# A nanobody interface with Holliday junction resolvase

An aspartate on a loop of the target, Holliday junction resolvase, stood out in this binding site, its charge met by a cluster of polar nanobody side chains. Nearby, the nanobody's CDR3 paired with a target strand and lay against helical residues.

Target sequence: MMAWRKQVTDYVKNNYDGPYFDDSIKNDVTFYLKAPKLMSKKPSERARDKTKQKYQDYINERLYVPNKPDLDNLEKALYDSISKAEIVWIDDNIIVEHTTRKIYSPNPRIEVEIKEL

Starting nanobody: EVQLVESGGGVVQPGGSLRLSCAASGFTLSLYNMYWYRQAAGIERELIASIRADGSTKYVDSVKGRFTISRDNSENTMYLQMNSLRAEDTGLYYCASFSGFSIGTGKPALYWGQGTLVTVSS

Co-folded model of the target and the binder:
């Protein structure tokens, strides 16, 4: 947990090339999380249609993560880590609207969209 | 709603000049990092020039000294002045603005215009 926060902060410091926000913003955040091994395994041509469809939904990033880690904990950790980088926004209290989700993905990452209001 | 509209593309001879415009609406252009990309046929879009909110500019080596990015904050418009054009500059030119970022891929999230076509041929 602490190493993850520092990794996010360092990543933002080294890679962020956007504006510095100082007035009301709206955030849209997607946590793309690593799937369990069984879900990420490509089914055979002879697998049931339901199994093949679920794999396609996984590949297309349509499957929500209905278990730990808690979404609110992820979001709070993310916002704290971004704030600590000191180059994205003046304070996370200017986030006046947000939408957040967690989805299984073959390509783990965090996508943050920011819109000034 | 964020909207970017490019204009100024056309057909020009090698050695000629064009000035591209990117009119922005739905946001204040000068507060955001802005970008010009180009796309030749069969190739992914490539970043060629950027202007940051603080006014600093960057160019890829292939256009340095020939292309100049600028903006007019009163018109909410960004420009790309293209001089000494070459056949290899032919392509679809897009303006883009910051919309977000990705942690783990290194790619920015951008709003995109529709593009304006530049053809350099004799």
């Amino acid at each position: 947990m602490m190493a993850w926060r520092k990794q996010v902060t360092d990543y933002v410091k080294n890679n962020y090339d956007g504006p510095y926000f100082d007035d009301s913003i709206k955030n849209d955040v997607t946590f793309y999380l690593k799937a369990p091994k069984l879900m990420s395994k490509k089914p055979s041509e002879r697998a049931r249609d339901k199994t093949k469809q679920k794999y396609q939904d996984y590949i297309n990033e349509r499957l929500y993560v209905p278990n730990k880690p808690d979404l609110d904990n992820l979001e709070k950790a993310l916002y704290d880590s971004i704030s600590k980088a000191e180059i994205v926004w003046i304070d996370d209290n200017i986030i006046v609207e947000h939408t957040t989700r967690k989805i299984y993905s073959p390509n783990p990452r965090i996508e943050v969209e920011i819109k000034e209001l | 709603e964020v909207q970017l509209v490019e204009s100024g593309g056309g057909v020009v001879q090698p050695g000629g000049s064009l000035r591209l415009s990117c009119a922005a609406s739905g946001f204040t252009l000068s507060l955001y990092n802005m970008y010009w990309y180009r796309q030749a046929a069969g190739i992914e879009r490539e970043l060629i020039a950027s202007i940051r909110a603080d006014g600093s500019t960057k160019y890829v080596d292939s256009v340095k000294g020939r292309f100049t990015i600028s903006r007019d904050n009163s018109e909410n418009t960004m420009y790309l002045q293209m001089n000494s054009l070459r056949a290899e500059d032919t392509g679809l030119y897009y303006c883009a603005s910051f919309s977000g970022f990705s942690i783990g891929t290194g790619k920015p999230a951008l709003y995109w215009g529709q593009g304006t076509l530049v053809t350099v041929s004799s």

All structures and binding outcomes were predicted by computer, not measured. Numbering runs sequentially along each chain and follows no antibody scheme. Each variant carried one binder edit and was compared with the running best, initially the starting design.

## The hydrophobic face of CDR3

The p.Phe98Ile variant was predicted to bind less strongly than the running best. Binder Phe98 had rested against Tyr16, Gly18, Pro19 and Phe21 of the target loop, whereas the isoleucine variant could not be placed reliably. A short, branched side chain probably could not cover this surface as a flat ring did.

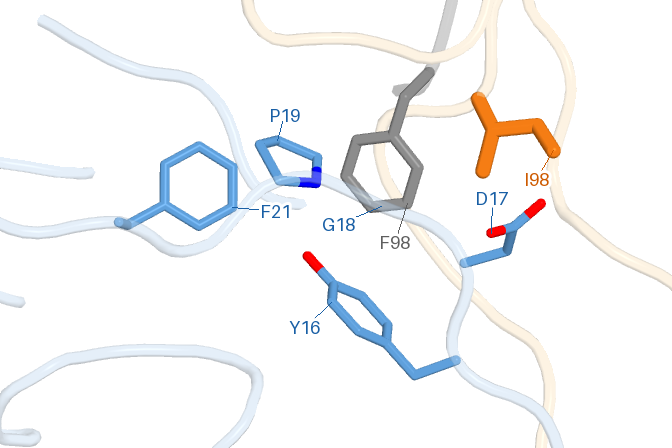
The p.Phe98Ile edit, with the old side chain in gray, the new one in orange, and target Tyr16, Asp17, Gly18, Pro19 and Phe21 in blue. Only one of the repeated predictions is pictured each time, with dashes for its possible hydrogen bonds; only those that persist from model to model count as bonds in the text.

For p.Phe101Arg, the computed affinity declined sharply. Binder Phe101 had sat among target Tyr16, Ile82, Val112 and Ile114, where loop, helix and strand meet, with its backbone hydrogen-bonded to that of Val112. No dependable pose emerged with arginine, whose charge would presumably be costly to bury in such nonpolar surroundings.

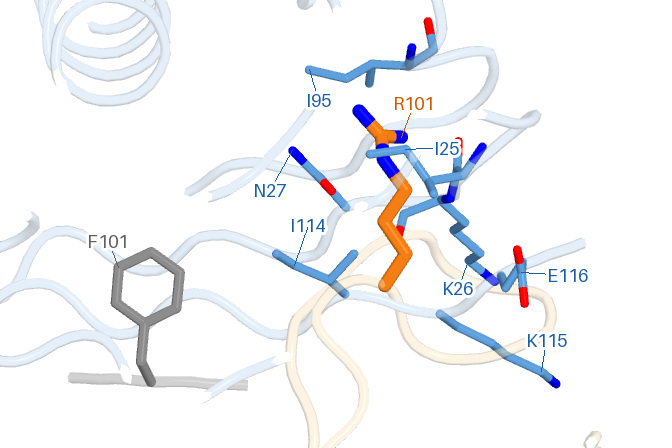
The p.Phe101Arg variant laid onto the earlier pose, with target residues including Ile25, Lys26, Ile95 and Ile114.

With p.Ile103Asp, predicted binding was greatly diminished. Binder Ile103 had leaned on target Tyr11 and Ile110 and formed a main-chain hydrogen bond with the latter. The variant's position was uncertain, but a carboxylate would be expected to favor water over this hydrophobic surface.

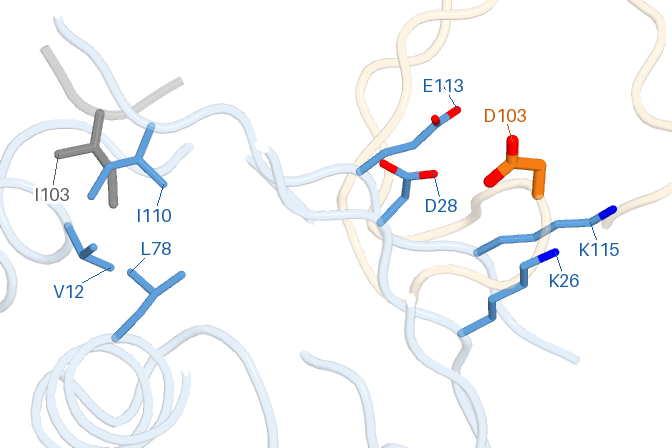
The p.Ile103Asp variant superposed on the earlier pose, with target residues including Val12, Leu78 and Ile110.

The p.Gly104Tyr variant was modelled as binding more weakly than the running best. The backbone of binder Gly104 had hydrogen-bonded to target Tyr11, and its replacement left no trustworthy pose. Glycine takes little room and permits unusual backbone angles, either of which may have allowed that close approach.

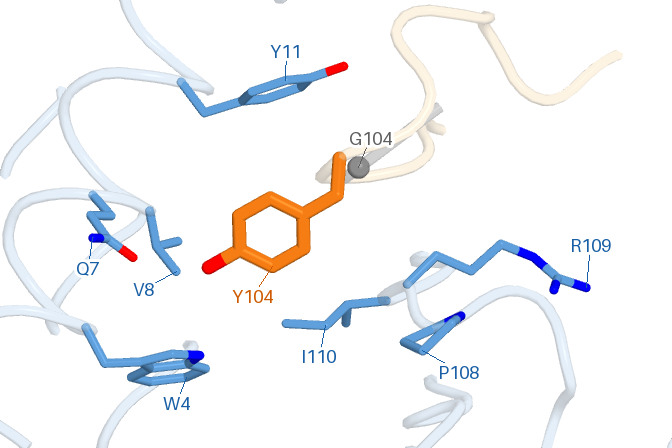
The p.Gly104Tyr edit, with target residues including Trp4, Val8, Tyr11 and Ile110.

## Around the target's aspartate loop

For p.Ala53Pro, the predicted affinity held steady, and the edit was not carried forward. Neither residue at this binder CDR2 position made lasting contact with the target, so the stiffer proline backbone seemed to be tolerated without adding anything.

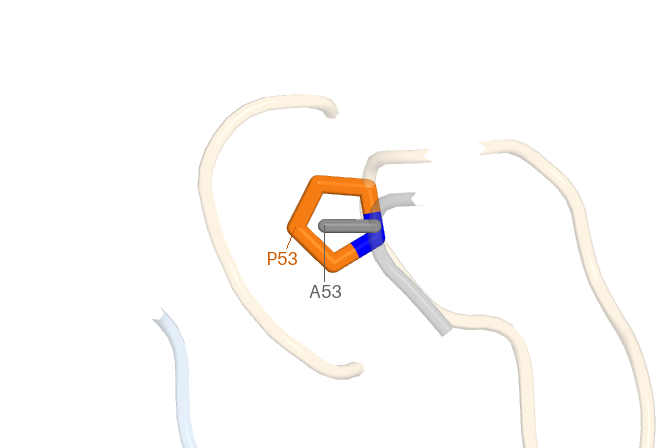
The p.Ala53Pro edit, with no target residue close enough to be drawn.

With p.Tyr35Val, computed binding was diminished. Binder Tyr35 had hydrogen-bonded to both the backbone and the side chain of target Asp17, the aspartate also held by binder Asn33 and Arg52. The variant gave no reliable complex. Valine has neither the reach nor the hydroxyl of tyrosine, which plausibly accounted for the loss.

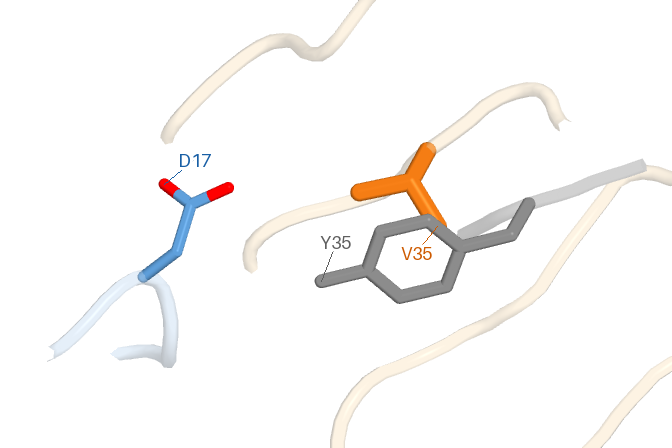
The p.Tyr35Val edit, with target Asp17.

The p.Phe98Asp variant was predicted to bind less tightly than the running best, and its placement was unresolved. Aspartate offered little to replace the ring's packing against target Tyr16, Gly18, Pro19 and Phe21, and it may also have been repelled by target Asp17.

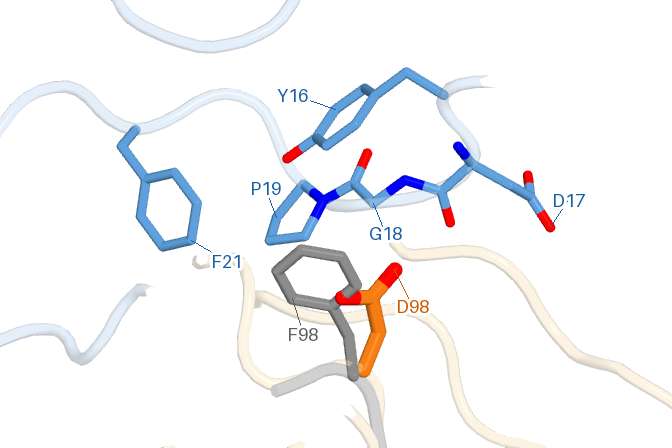
The p.Phe98Asp variant laid onto the earlier pose, with target Tyr16, Asp17, Gly18, Pro19 and Phe21.

For p.Phe98Leu, the modelled affinity fell steeply, again without a dependable pose. Leucine kept the hydrophobic character of binder Phe98, which suggested that packing against the target loop depended on the breadth and flatness of the ring.

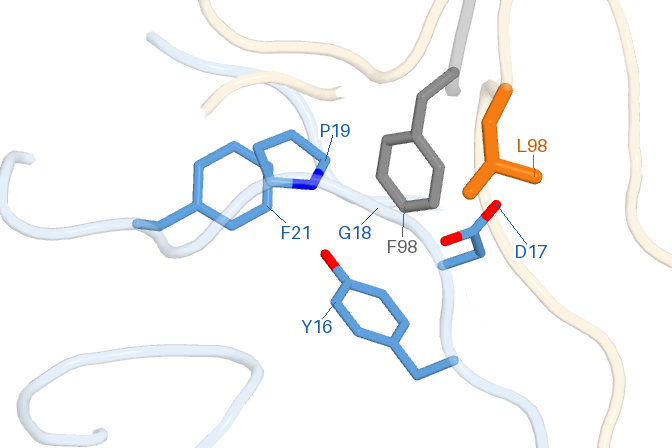
The p.Phe98Leu edit, with target Tyr16, Asp17, Gly18, Pro19 and Phe21.

## The acidic rim and the paired strand

With p.Leu31Arg, predicted binding was enhanced, and this variant became the running best. Leu31, in the binder's CDR1, had only grazed target Pro19 and Glu116. Arginine formed salt bridges with target Asp22 and Glu116 and lay against the latter, its length and positive charge apparently suiting this acidic patch. Elsewhere, binder Ile103 gained contact with target Val12.

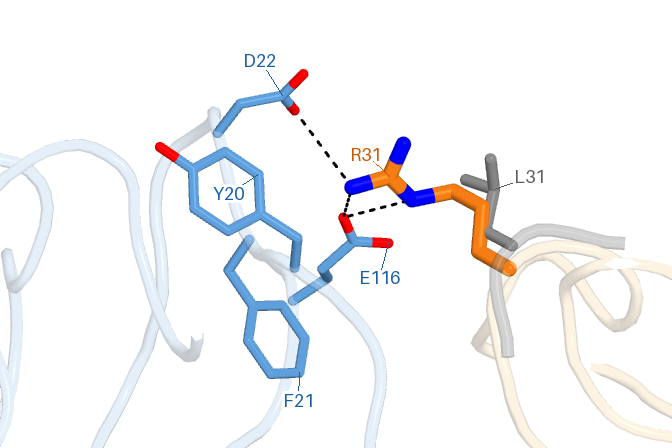
The p.Leu31Arg edit, with target Tyr20, Phe21, Asp22 and Glu116.

The p.Ser99Val variant was computed to bind less strongly than the new running best. Valine retained serine's main-chain hydrogen bond with target Ile114 and added packing against target Glu113. Hydrogen bonds appeared from binder Tyr35 to the target Asp17 backbone and from the binder Ser102 backbone to target Tyr11, while binder Ile103 lost contact with target Val12. These mixed changes did not clearly explain the decline.

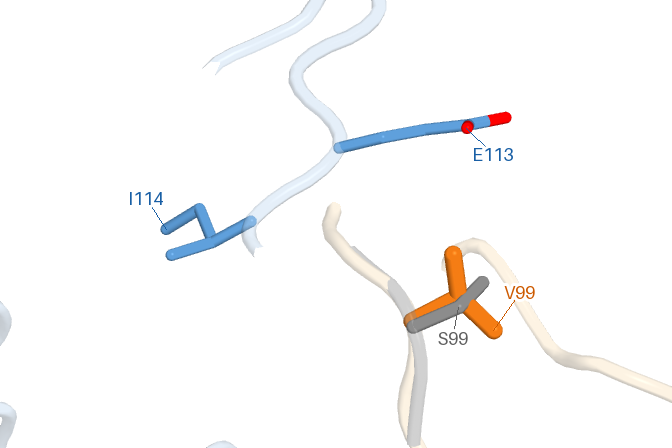
The p.Ser99Val edit, with target Glu113 and Ile114.

For p.Phe101His, the predicted affinity dropped sharply, and the binder could not be positioned with confidence. Histidine is aromatic, but smaller and more polar than phenylalanine. Together with the arginine variant, this implied that the pocket formed by target Tyr16, Ile82, Val112 and Ile114 preferred a nonpolar occupant.

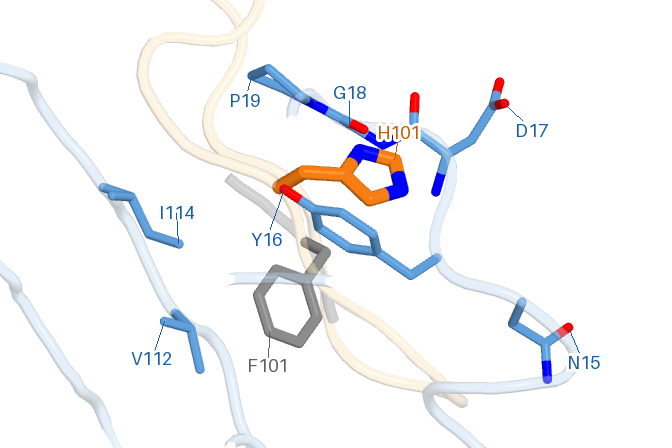
The p.Phe101His variant superposed on the earlier pose, with target residues including Tyr16, Val112 and Ile114.

With p.Arg31Asn, modelled binding was greatly diminished. The salt bridges to target Asp22 and Glu116 disappeared, leaving asparagine just brushing target Pro19, and binder Ile103 no longer met target Val12. Like leucine, asparagine is shorter than arginine and uncharged, so polarity alone appeared insufficient here.

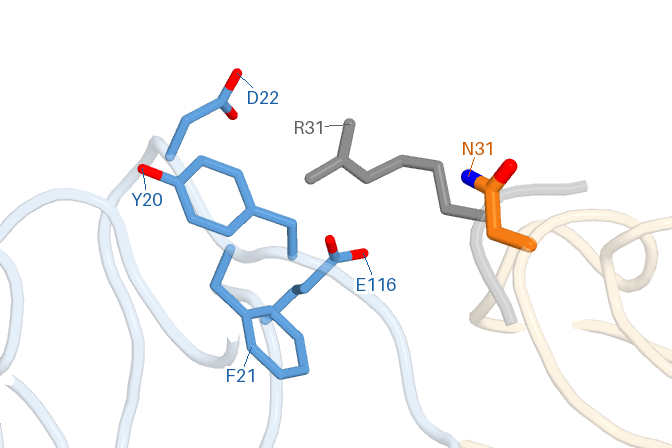
The p.Arg31Asn edit, with target Tyr20, Phe21, Asp22 and Glu116.

## CDR3 and the margins of the interface

The p.Gly106Trp variant was predicted to bind about as strongly as the running best and was not retained. Tryptophan kept glycine's backbone hydrogen bond to target Tyr11 and reached target Asn15, while binder Tyr32 gained packing against target Glu116. However, binder Phe101 lost contact with target Ile82 and Ile114, and binder Gly104 lost its bond to target Tyr11. The gains and losses may have cancelled.

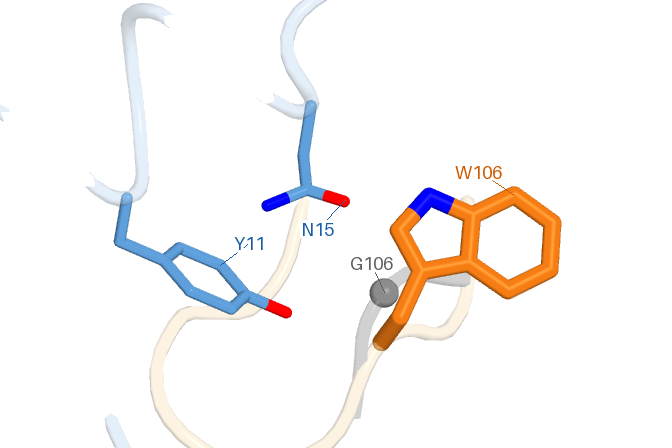
The p.Gly106Trp edit, with target Tyr11 and Asn15.

For p.Phe98Met, the computed affinity declined steeply, and no reliable pose was found. Even a long, flexible hydrophobic chain seemed unable to replace the ring against the target loop. Why methionine and leucine cost more than isoleucine or aspartate remained unexplained.

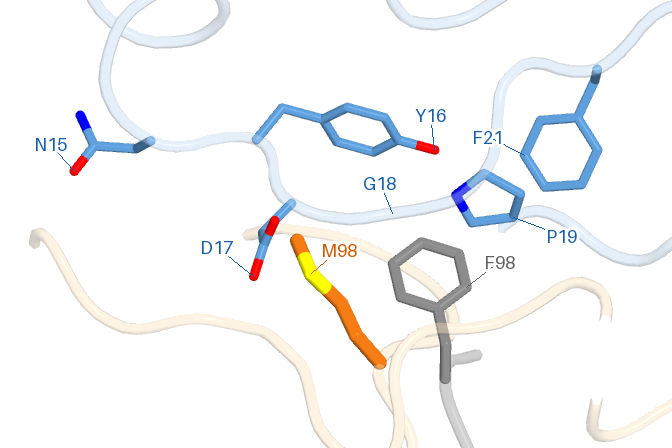
The p.Phe98Met edit, with target residues including Tyr16, Gly18, Pro19 and Phe21.

With p.Ala109Leu, predicted binding was enhanced, and the edit joined p.Leu31Arg in the running best. Binder Ala109 had made no persistent target contact, whereas leucine settled against Glu111 on the target strand, probably using the nonpolar stem of that glutamate. The binder Ser102 backbone also gained a hydrogen bond to target Tyr11.

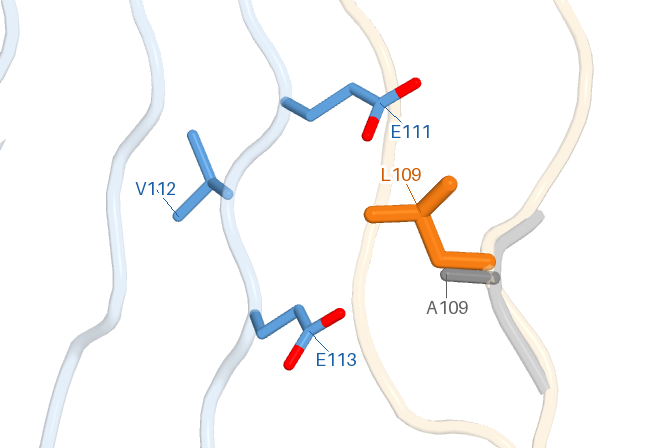
The p.Ala109Leu edit, with target Glu111, Val112 and Glu113.

The p.Ser30Gly variant was modelled as binding about as well as the running best, which stayed unchanged. Neither serine nor glycine at this binder CDR1 position engaged the target consistently, so the hydroxyl seemed dispensable.

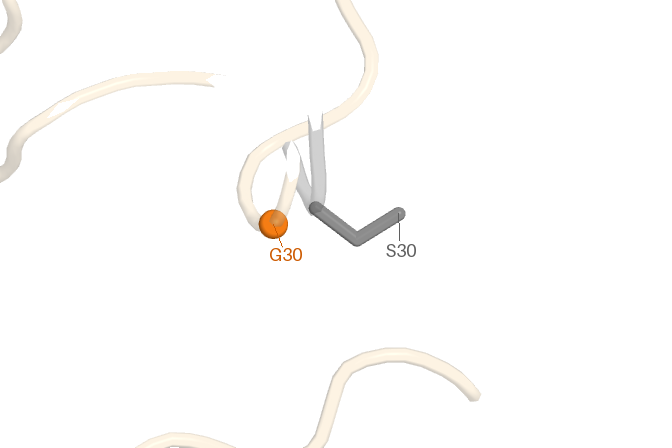
The p.Ser30Gly edit, with no target residue near enough to be shown.

For p.Lys107Pro, the predicted affinity improved, and the edit was kept. Binder Lys107 had lacked any stable target contact, and proline only skimmed target Arg109 and Glu111. Further away, hydrogen bonds appeared from binder Arg31 to the target Tyr20 backbone and from binder Asn33 to target Asp17. Binder Tyr32 shifted its bond from the backbone of target Glu116 to the side chain and lost contact with target Phe21, while binder Ser102 lost its bond to target Tyr11. Proline may have stiffened CDR3 in a suitable shape, since its own contacts hardly explained the gain.

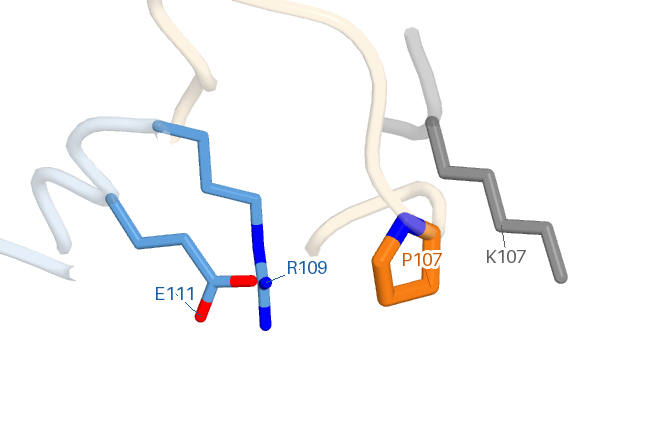
The p.Lys107Pro edit, with the old binder laid onto the new pose, and target Arg109 and Glu111.

## The interface as a whole

The best design overall, p.Leu31Arg + p.Lys107Pro + p.Ala109Leu, was predicted to bind far more strongly than the starting nanobody, and its interface was modelled with confidence.

Its sequence: EVQLVESGGGVVQPGGSLRLSCAASGFTLSRYNMYWYRQAAGIERELIASIRADGSTKYVDSVKGRFTISRDNSENTMYLQMNSLRAEDTGLYYCASFSGFSIGTGPPLLYWGQGTLVTVSS

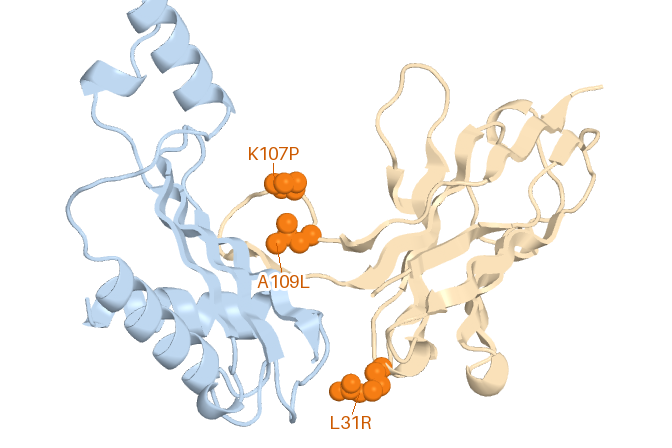
The whole final complex, with the target in pale blue, the binder in pale orange, and the side chains of p.Leu31Arg + p.Lys107Pro + p.Ala109Leu as orange spheres.

The predictions favored a hydrophobic CDR3 core: an aromatic ring at binder position 98 against the target loop, a nonpolar ring at 101 in the adjoining pocket, and a hydrophobic side chain at 103 beside target Tyr11. The backbones of binder residues 99, 101 and 103 paired with the target strand. Within this stretch, serine was preferred to valine at 99, and glycine to tyrosine at 104.

Around that core, they favored a long, positive side chain at binder position 31 facing target Asp22 and Glu116, leucine at binder position 109 against target Glu111, and proline at binder position 107. Binder Asn33 and Arg52 remained polar partners for target Asp17, although neither was varied. Tyrosine was preferred to valine at binder position 35, even though its bonds were not among the final contacts. The changes to avoid, on these predictions, were removing the ring at binder position 98, placing charged or polar groups at 101 or a negative charge at 103, adding bulk at 104, and leaving a shorter, neutral residue at 31.